Q: The target is methylmalonyl-CoA epimerase from Nitrosarchaeum sp., and the binder is a nanobody, with each chain numbered sequentially.

Target: MMKLHHIGIVVSKISESFPEITKYIKFDETTIPSLITSQKVNVCFLKIGEIKLELIEPIGDDSPVTNFAQKGGGFHHLCFEVPNLRKQLDEFVNNGARVIVEPVKGFEDRLTAFVLFNMVHTKMNLIELAEPRKL

Starting design: EVQLVESGGGTVQPGGSLRLSCEVSGTLSNINSMGWDRQAPGKQRELVATINTEGITRYADSVKGRFAISRDKDKNTVYLEMNNLKPEDTAVYYCDVLLVWFNSLEFELSWGQGTQVTVSS

Predicted starting complex, target first:
Amino acid sequence: MMKLHHIGIVVSKISESFPEITKYIKFDETTIPSLITSQKVNVCFLKIGEIKLELIEPIGDDSPVTNFAQKGGGFHHLCFEVPNLRKQLDEFVNNGARVIVEPVKGFEDRLTAFVLFNMVHTKMNLIELAEPRKL
Amino acid sequence: EVQLVESGGGTVQPGGSLRLSCEVSGTLSNINSMGWDRQAPGKQRELVATINTEGITRYADSVKGRFAISRDKDKNTVYLEMNNLKPEDTAVYYCDVLLVWFNSLEFELSWGQGTQVTVSS
Repeated sequence: MMKLHHIGIVVSKISESFPEITKYIKFDETTIPSLITSQKVNVCFLKIGEIKLELIEPIGDDSPVTNFAQKGGGFHHLCFEVPNLRKQLDEFVNNGARVIVEPVKGFEDRLTAFVLFNMVHTKMNLIELAEPRKL
Repeated sequence: EVQLVESGGGTVQPGGSLRLSCEVSGTLSNINSMGWDRQAPGKQRELVATINTEGITRYADSVKGRFAISRDKDKNTVYLEMNNLKPEDTAVYYCDVLLVWFNSLEFELSWGQGTQVTVSS
């Protein structure tokens, strides 16, 4: 079963954005920033109910989100947790999605991938898929 | 700017084979993947097959085991080998290129003019 895990939001600095958003929204849990080496970002999760916001800060000039952050950042992607990433990718491809980042270790040591949906009337451009954490 | 020119379409009997080619030119530095789509009359365009820069291939279920996508890096050419063709495969086939600029969160999918494949019973 597919579950919404987080909404990814690109910021310039987590240290600046975290106090701004927590001024308005009281989150159940927050994490300290952690590095995702494969994506060249630091991330911080802010949990409210069963949903998390992911603040995403670029690391270095070659991060895939550096230019987006410089333009003011904002909404980047939705992430869905799925029981079998490769099977879900096959199903999405059969419906016309394009895999743009092949399966790789991502946040919380999960197997992750990124796809681009092909929707004409609904502008959800970038989707992350993640398997459950291995415990 | 990317330009795509498809060729190799035609008419074949069921069970027959065709090989489509696509020559890709222009600015190629941000290619994430290349692929083939198809559109039958009165139907929506559907993705058929893709190949990324690492050579990883993916296929729609309707063509798995029958079609094979490949590329020639030296010629910037993408191929679709179509075997065991069925009347349901009748469509205009389009070559595509997906360009991705991760740094600015920009995506561009480009298509050629298409080539007709007809499988007549």

How does the design sit?

A: Binder S33, T50, D96 and L98 surround target R98, while binder N32 hydrogen-bonds to the backbone of target I100. R58 in CDR2 forms salt bridges with target D90 and E102, and CDR3 lies across target P64, F68, H76 and L116. All structures and binding outcomes here are computed, not measured.

Q: What do I56K, D96L and F102W do?

A: This mutant ranks better, and all its edits carry forward. In CDR3, L96 gives up a salt bridge to target R98, but framework D37 forms one instead. K56 keeps touching target E102, now with a complementary charge, and W102 lies against target I100. No edit can be credited alone.

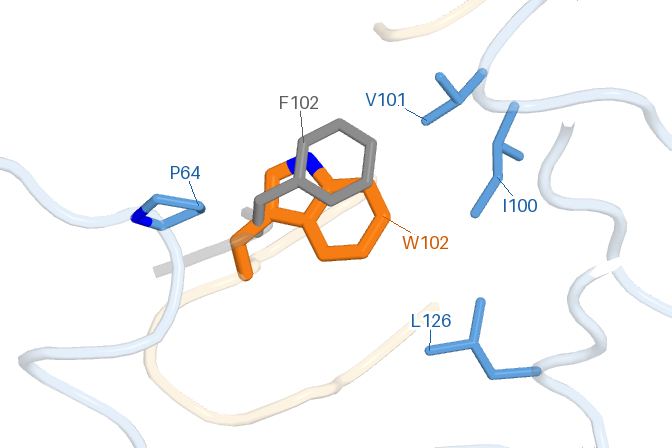
F102W near target P64, I100 and V101, with the old side chain gray, the new one orange and target residues blue. Here and below, any dashes link polar atoms that lie close in one sampled model; only those that persist from model to model count as bonds in the text.

Q: And T50E, S104E, F107T and L109Q?

A: The mutant ranks far worse, with no reliable placement. F107 in CDR3 covered target L116 and L126, which small, polar threonine probably cannot do. T50 and L109 lay by target R98, and S104 grazed target F68 and K71.

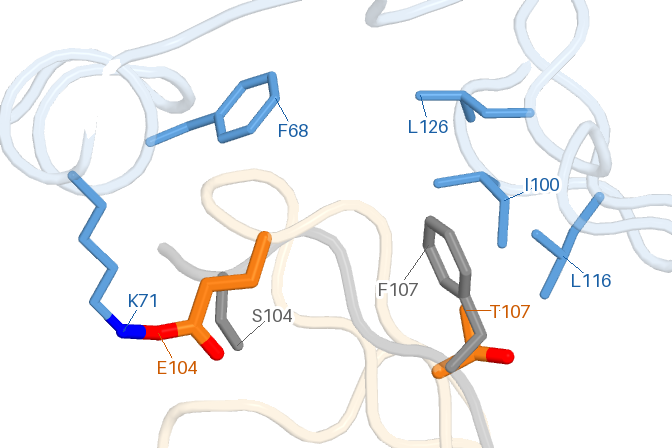
F107T and S104E with target F68, K71, L116 and L126.

Q: What about L98Y, W102T and F107Q?

A: It also ranks far worse, and its binding mode is uncertain. These CDR3 side chains covered target I100, L116 and L126, so more polar replacements plausibly suit that greasy patch poorly.

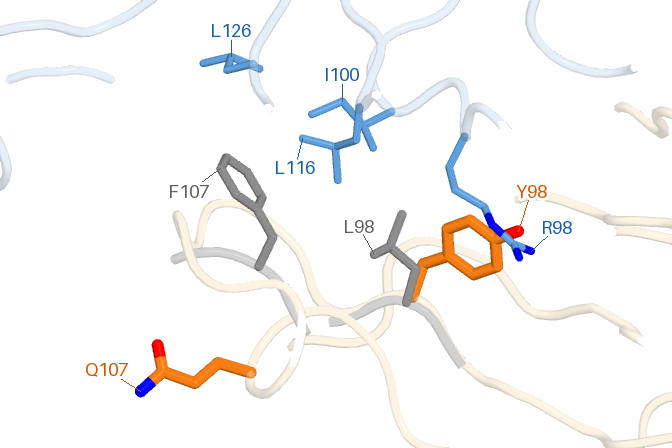
L98Y and F107Q, laid onto the earlier pose, near target I100, L116 and L126.

Q: How do N32S, R58Y, Y59S and L98V fare?

A: They rank far worse, leaving no dependable pose. Tyrosine cannot reproduce R58's salt bridges to target D90 and E102, and the shorter S32 and V98 may fall short of target I100. Y59 only brushed target V93.

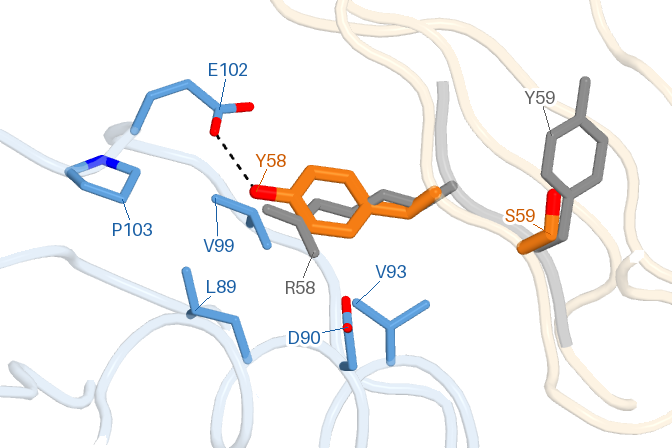
R58Y and Y59S near target D90, V93 and E102.

Q: And S33I, L99R, S104E and E106K?

A: This one ranks better and becomes the best design so far. S33 in CDR1 had no lasting contact, whereas I33 rests against target R98, probably using its hydrocarbon stem. Binder W102 gains target P64. E104 only grazes target K71, and R99 and K106 make no steady contact, so their contribution is unclear.

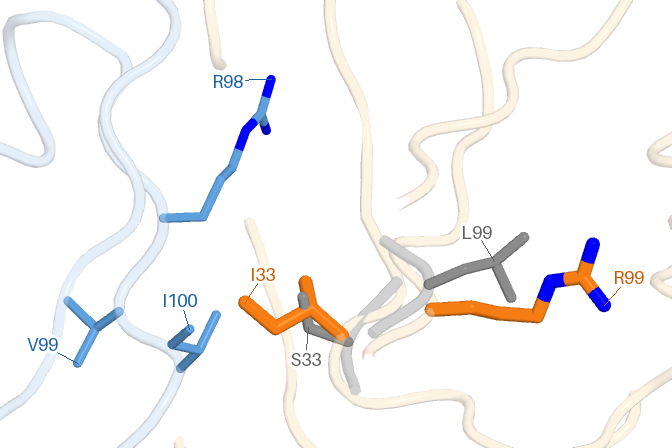
S33I and L99R near target R98, V99 and I100.

Q: What comes of I33S, K56I, W102M and L105F?

A: The mutant ranks worse. W102 spanned target P64, I100, V101, F114 and L126, while methionine makes only glancing contacts, suggesting that the broad ring matters. S33 loses target R98. I56 still meets target E102, and F105 adds target L126.

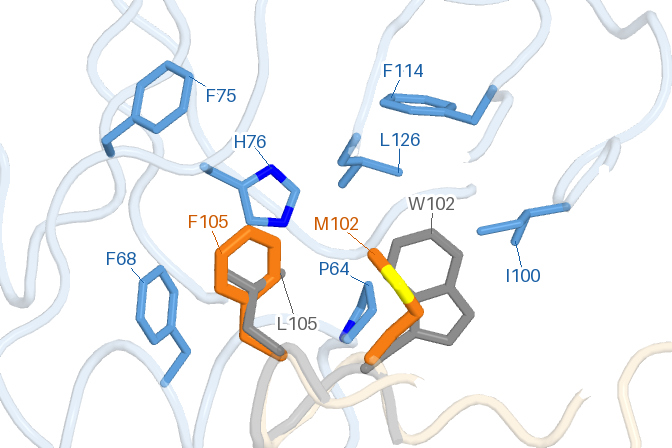
W102M and L105F among target P64, F68, H76 and L126.

Q: How about L98I, L105N and L109E?

A: These rank far worse. I98 loses target L116, and N105 trades nonpolar contact with target F68 and H76 for a backbone hydrogen bond. E109 gains a salt bridge to target R98, but the new polar links apparently cannot replace the lost packing.

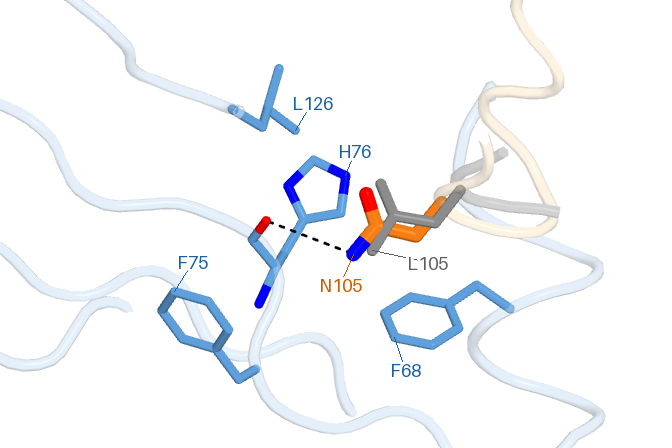
L105N beside target F68 and H76.

Q: And N32T, I33T, V100A and L105I?

A: The result ranks far worse, without a trustworthy pose. The edits disturb both CDR1's hold on target R98 and I100 and L105's fit against target F68 and H76. Binder V100 made little contact.

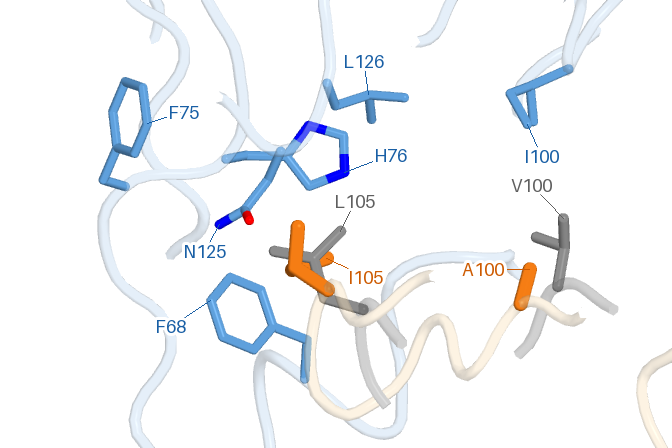
L105I and V100A near target F68, H76 and I100.

Q: What do I33L, N103G, E104D and F107Y change?

A: The ranking stays about level, so they are not kept. L33 still meets target R98, and Y107 retains target L116 but loses L126. G103 drops N103's links to target T66, N67 and F68, while D104 hydrogen-bonds to the latter two, perhaps compensating.

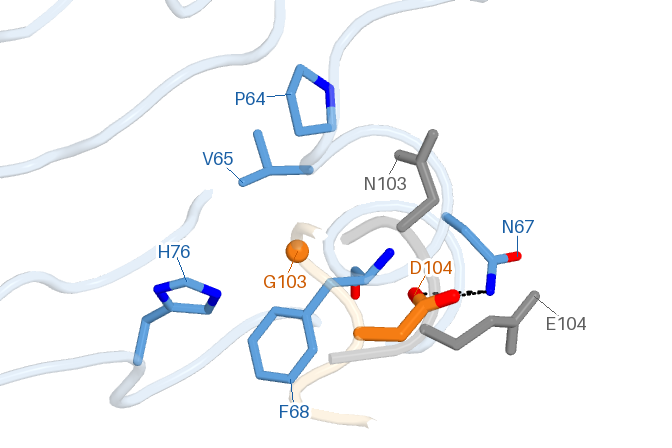
N103G and E104D by target P64, N67 and F68, with the old binder laid onto the new pose.

Q: And N32A, L96N, V100N and N103T?

A: This mutant ranks worse. A32 loses the hydrogen bond to target I100's backbone, as expected without an amide, and binder N100 makes no steady contact. T103 keeps much of N103's network but loses target T66, while N96 gains a hydrogen bond to target R98.

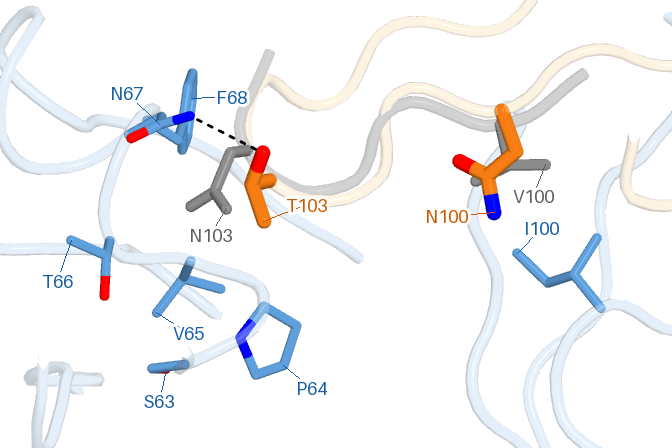
N103T and V100N near target P64, T66, N67 and I100.

Q: What happens with K56G, L96M, N103S and L105V?

A: Together they rank far worse. G56 loses target E102, S103 sheds the hydrogen bonds along target P64 to F68, and V105 no longer reaches target H76. M96 settles against target R98, but the shortened side chains probably cost more.

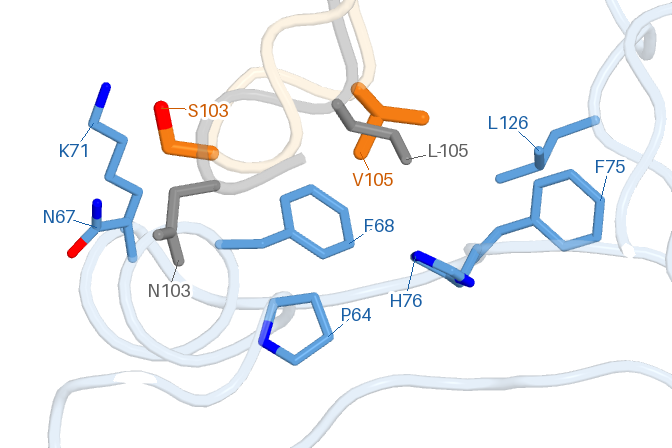
N103S and L105V by target N67, F68 and H76.

Q: And N52H, R58N, L105I and F107W?

A: They rank far worse too. Neutral N58 replaces the salt bridges with hydrogen bonds and loses target L89 and V99, a plausible cause. H52 gains target I100. I105 and W107 keep their predecessors' partners, so contacts reveal little about them.

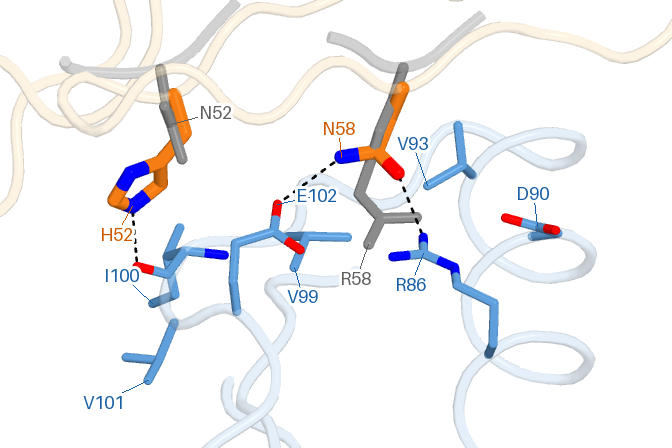
R58N and N52H near target R86, D90, I100 and E102.

Q: How does a mutant with N32F, W102G and L105I do?

A: It ranks far worse and cannot be placed with confidence. Glycine removes the whole ring that covered target P64, I100 and F114, phenylalanine lacks N32's hydrogen-bonding amide, and isoleucine changes the shape facing target F68.

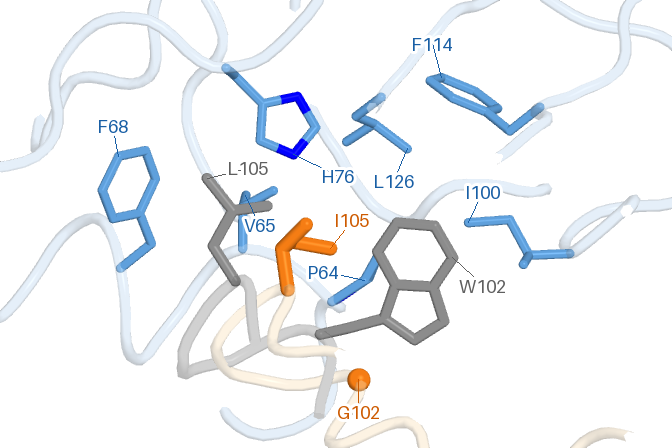
W102G and L105I among target P64, F68, I100 and F114.

Q: What about I33P, R58M, Y59V and E104D?

A: This set ranks far worse, with the pose in doubt. Methionine is long but lacks R58's charge for target D90 and E102, and proline may distort CDR1 beside target R98. Binder Y59 and E104 were peripheral.

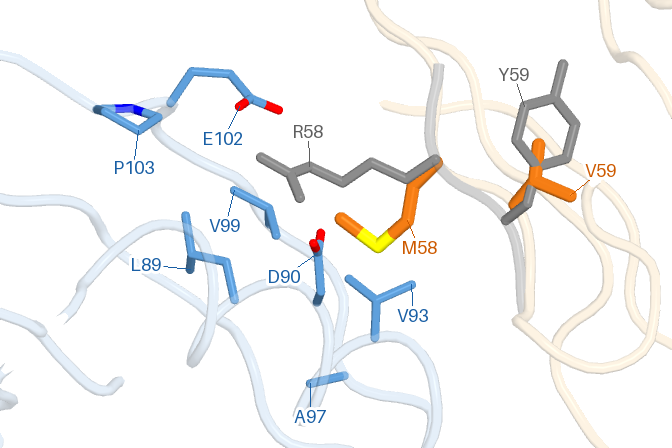
R58M and Y59V, laid onto the earlier pose, near target D90, V93 and E102.

Q: And N32M, I33K, L105V and F107M?

A: Again the mutant ranks far worse, and no clear pose emerges. K33 could repel target R98, M32 cannot supply N32's side-chain hydrogen bond, and V105 and M107 may cover target F68 and L116 less well.

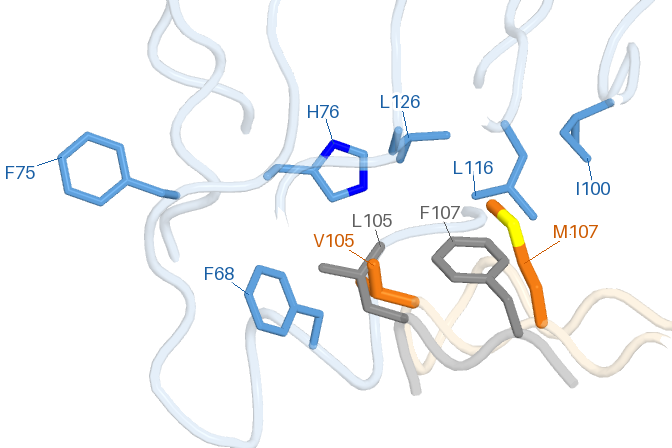
F107M and L105V near target F68, H76, L116 and L126.

Q: What do N52S, N103D and L105G give?

A: A mutant that ranks far worse, with no convincing placement. Aspartate lacks N103's side-chain donor, which probably served the backbone of target T66 and N67, and G105 has no side chain for target F68 and H76. N52 only skimmed target E102.

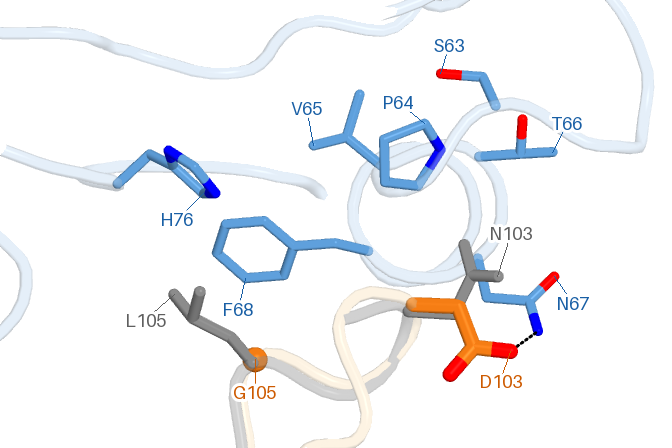
N103D and L105G by target T66, N67, F68 and H76.

Q: Which design comes out best overall?

A: The one carrying S33I, I56K, D96L, L99R, F102W, S104E and E106K. It ranks far better than the start, with moderate confidence in its predicted interface.

Final design: EVQLVESGGGTVQPGGSLRLSCEVSGTLSNINIMGWDRQAPGKQRELVATINTEGKTRYADSVKGRFAISRDKDKNTVYLEMNNLKPEDTAVYYCLVLRVWWNELKFELSWGQGTQVTVSS

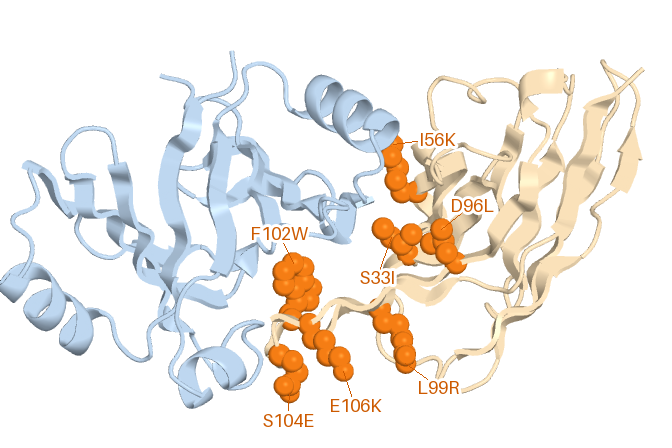
The final complex, with the target pale blue, the binder pale orange and changed side chains as orange spheres.

Q: What does this target want from a binder?

A: The predictions favor a nonpolar CDR3 face: W102 over target P64, I100 and F114, L105 against target F68 and H76, and L98 with an aromatic F107 on target L116. Every mutant replacing binder L98 or L105 ranks lower, even with isoleucine, though other edits always accompany the change.

Around that face, they favor long, positive R58 for target D90 and E102, with K56 nearby, and amides at binder 32 and 103 for the target backbone, although 103 tolerates glycine in a mutant with D104. Target R98 suits isoleucine or leucine at binder 33 and a salt bridge from binder D37. They disfavor neutralizing R58, shrinking W102, or trading the nonpolar contacts for polar ones.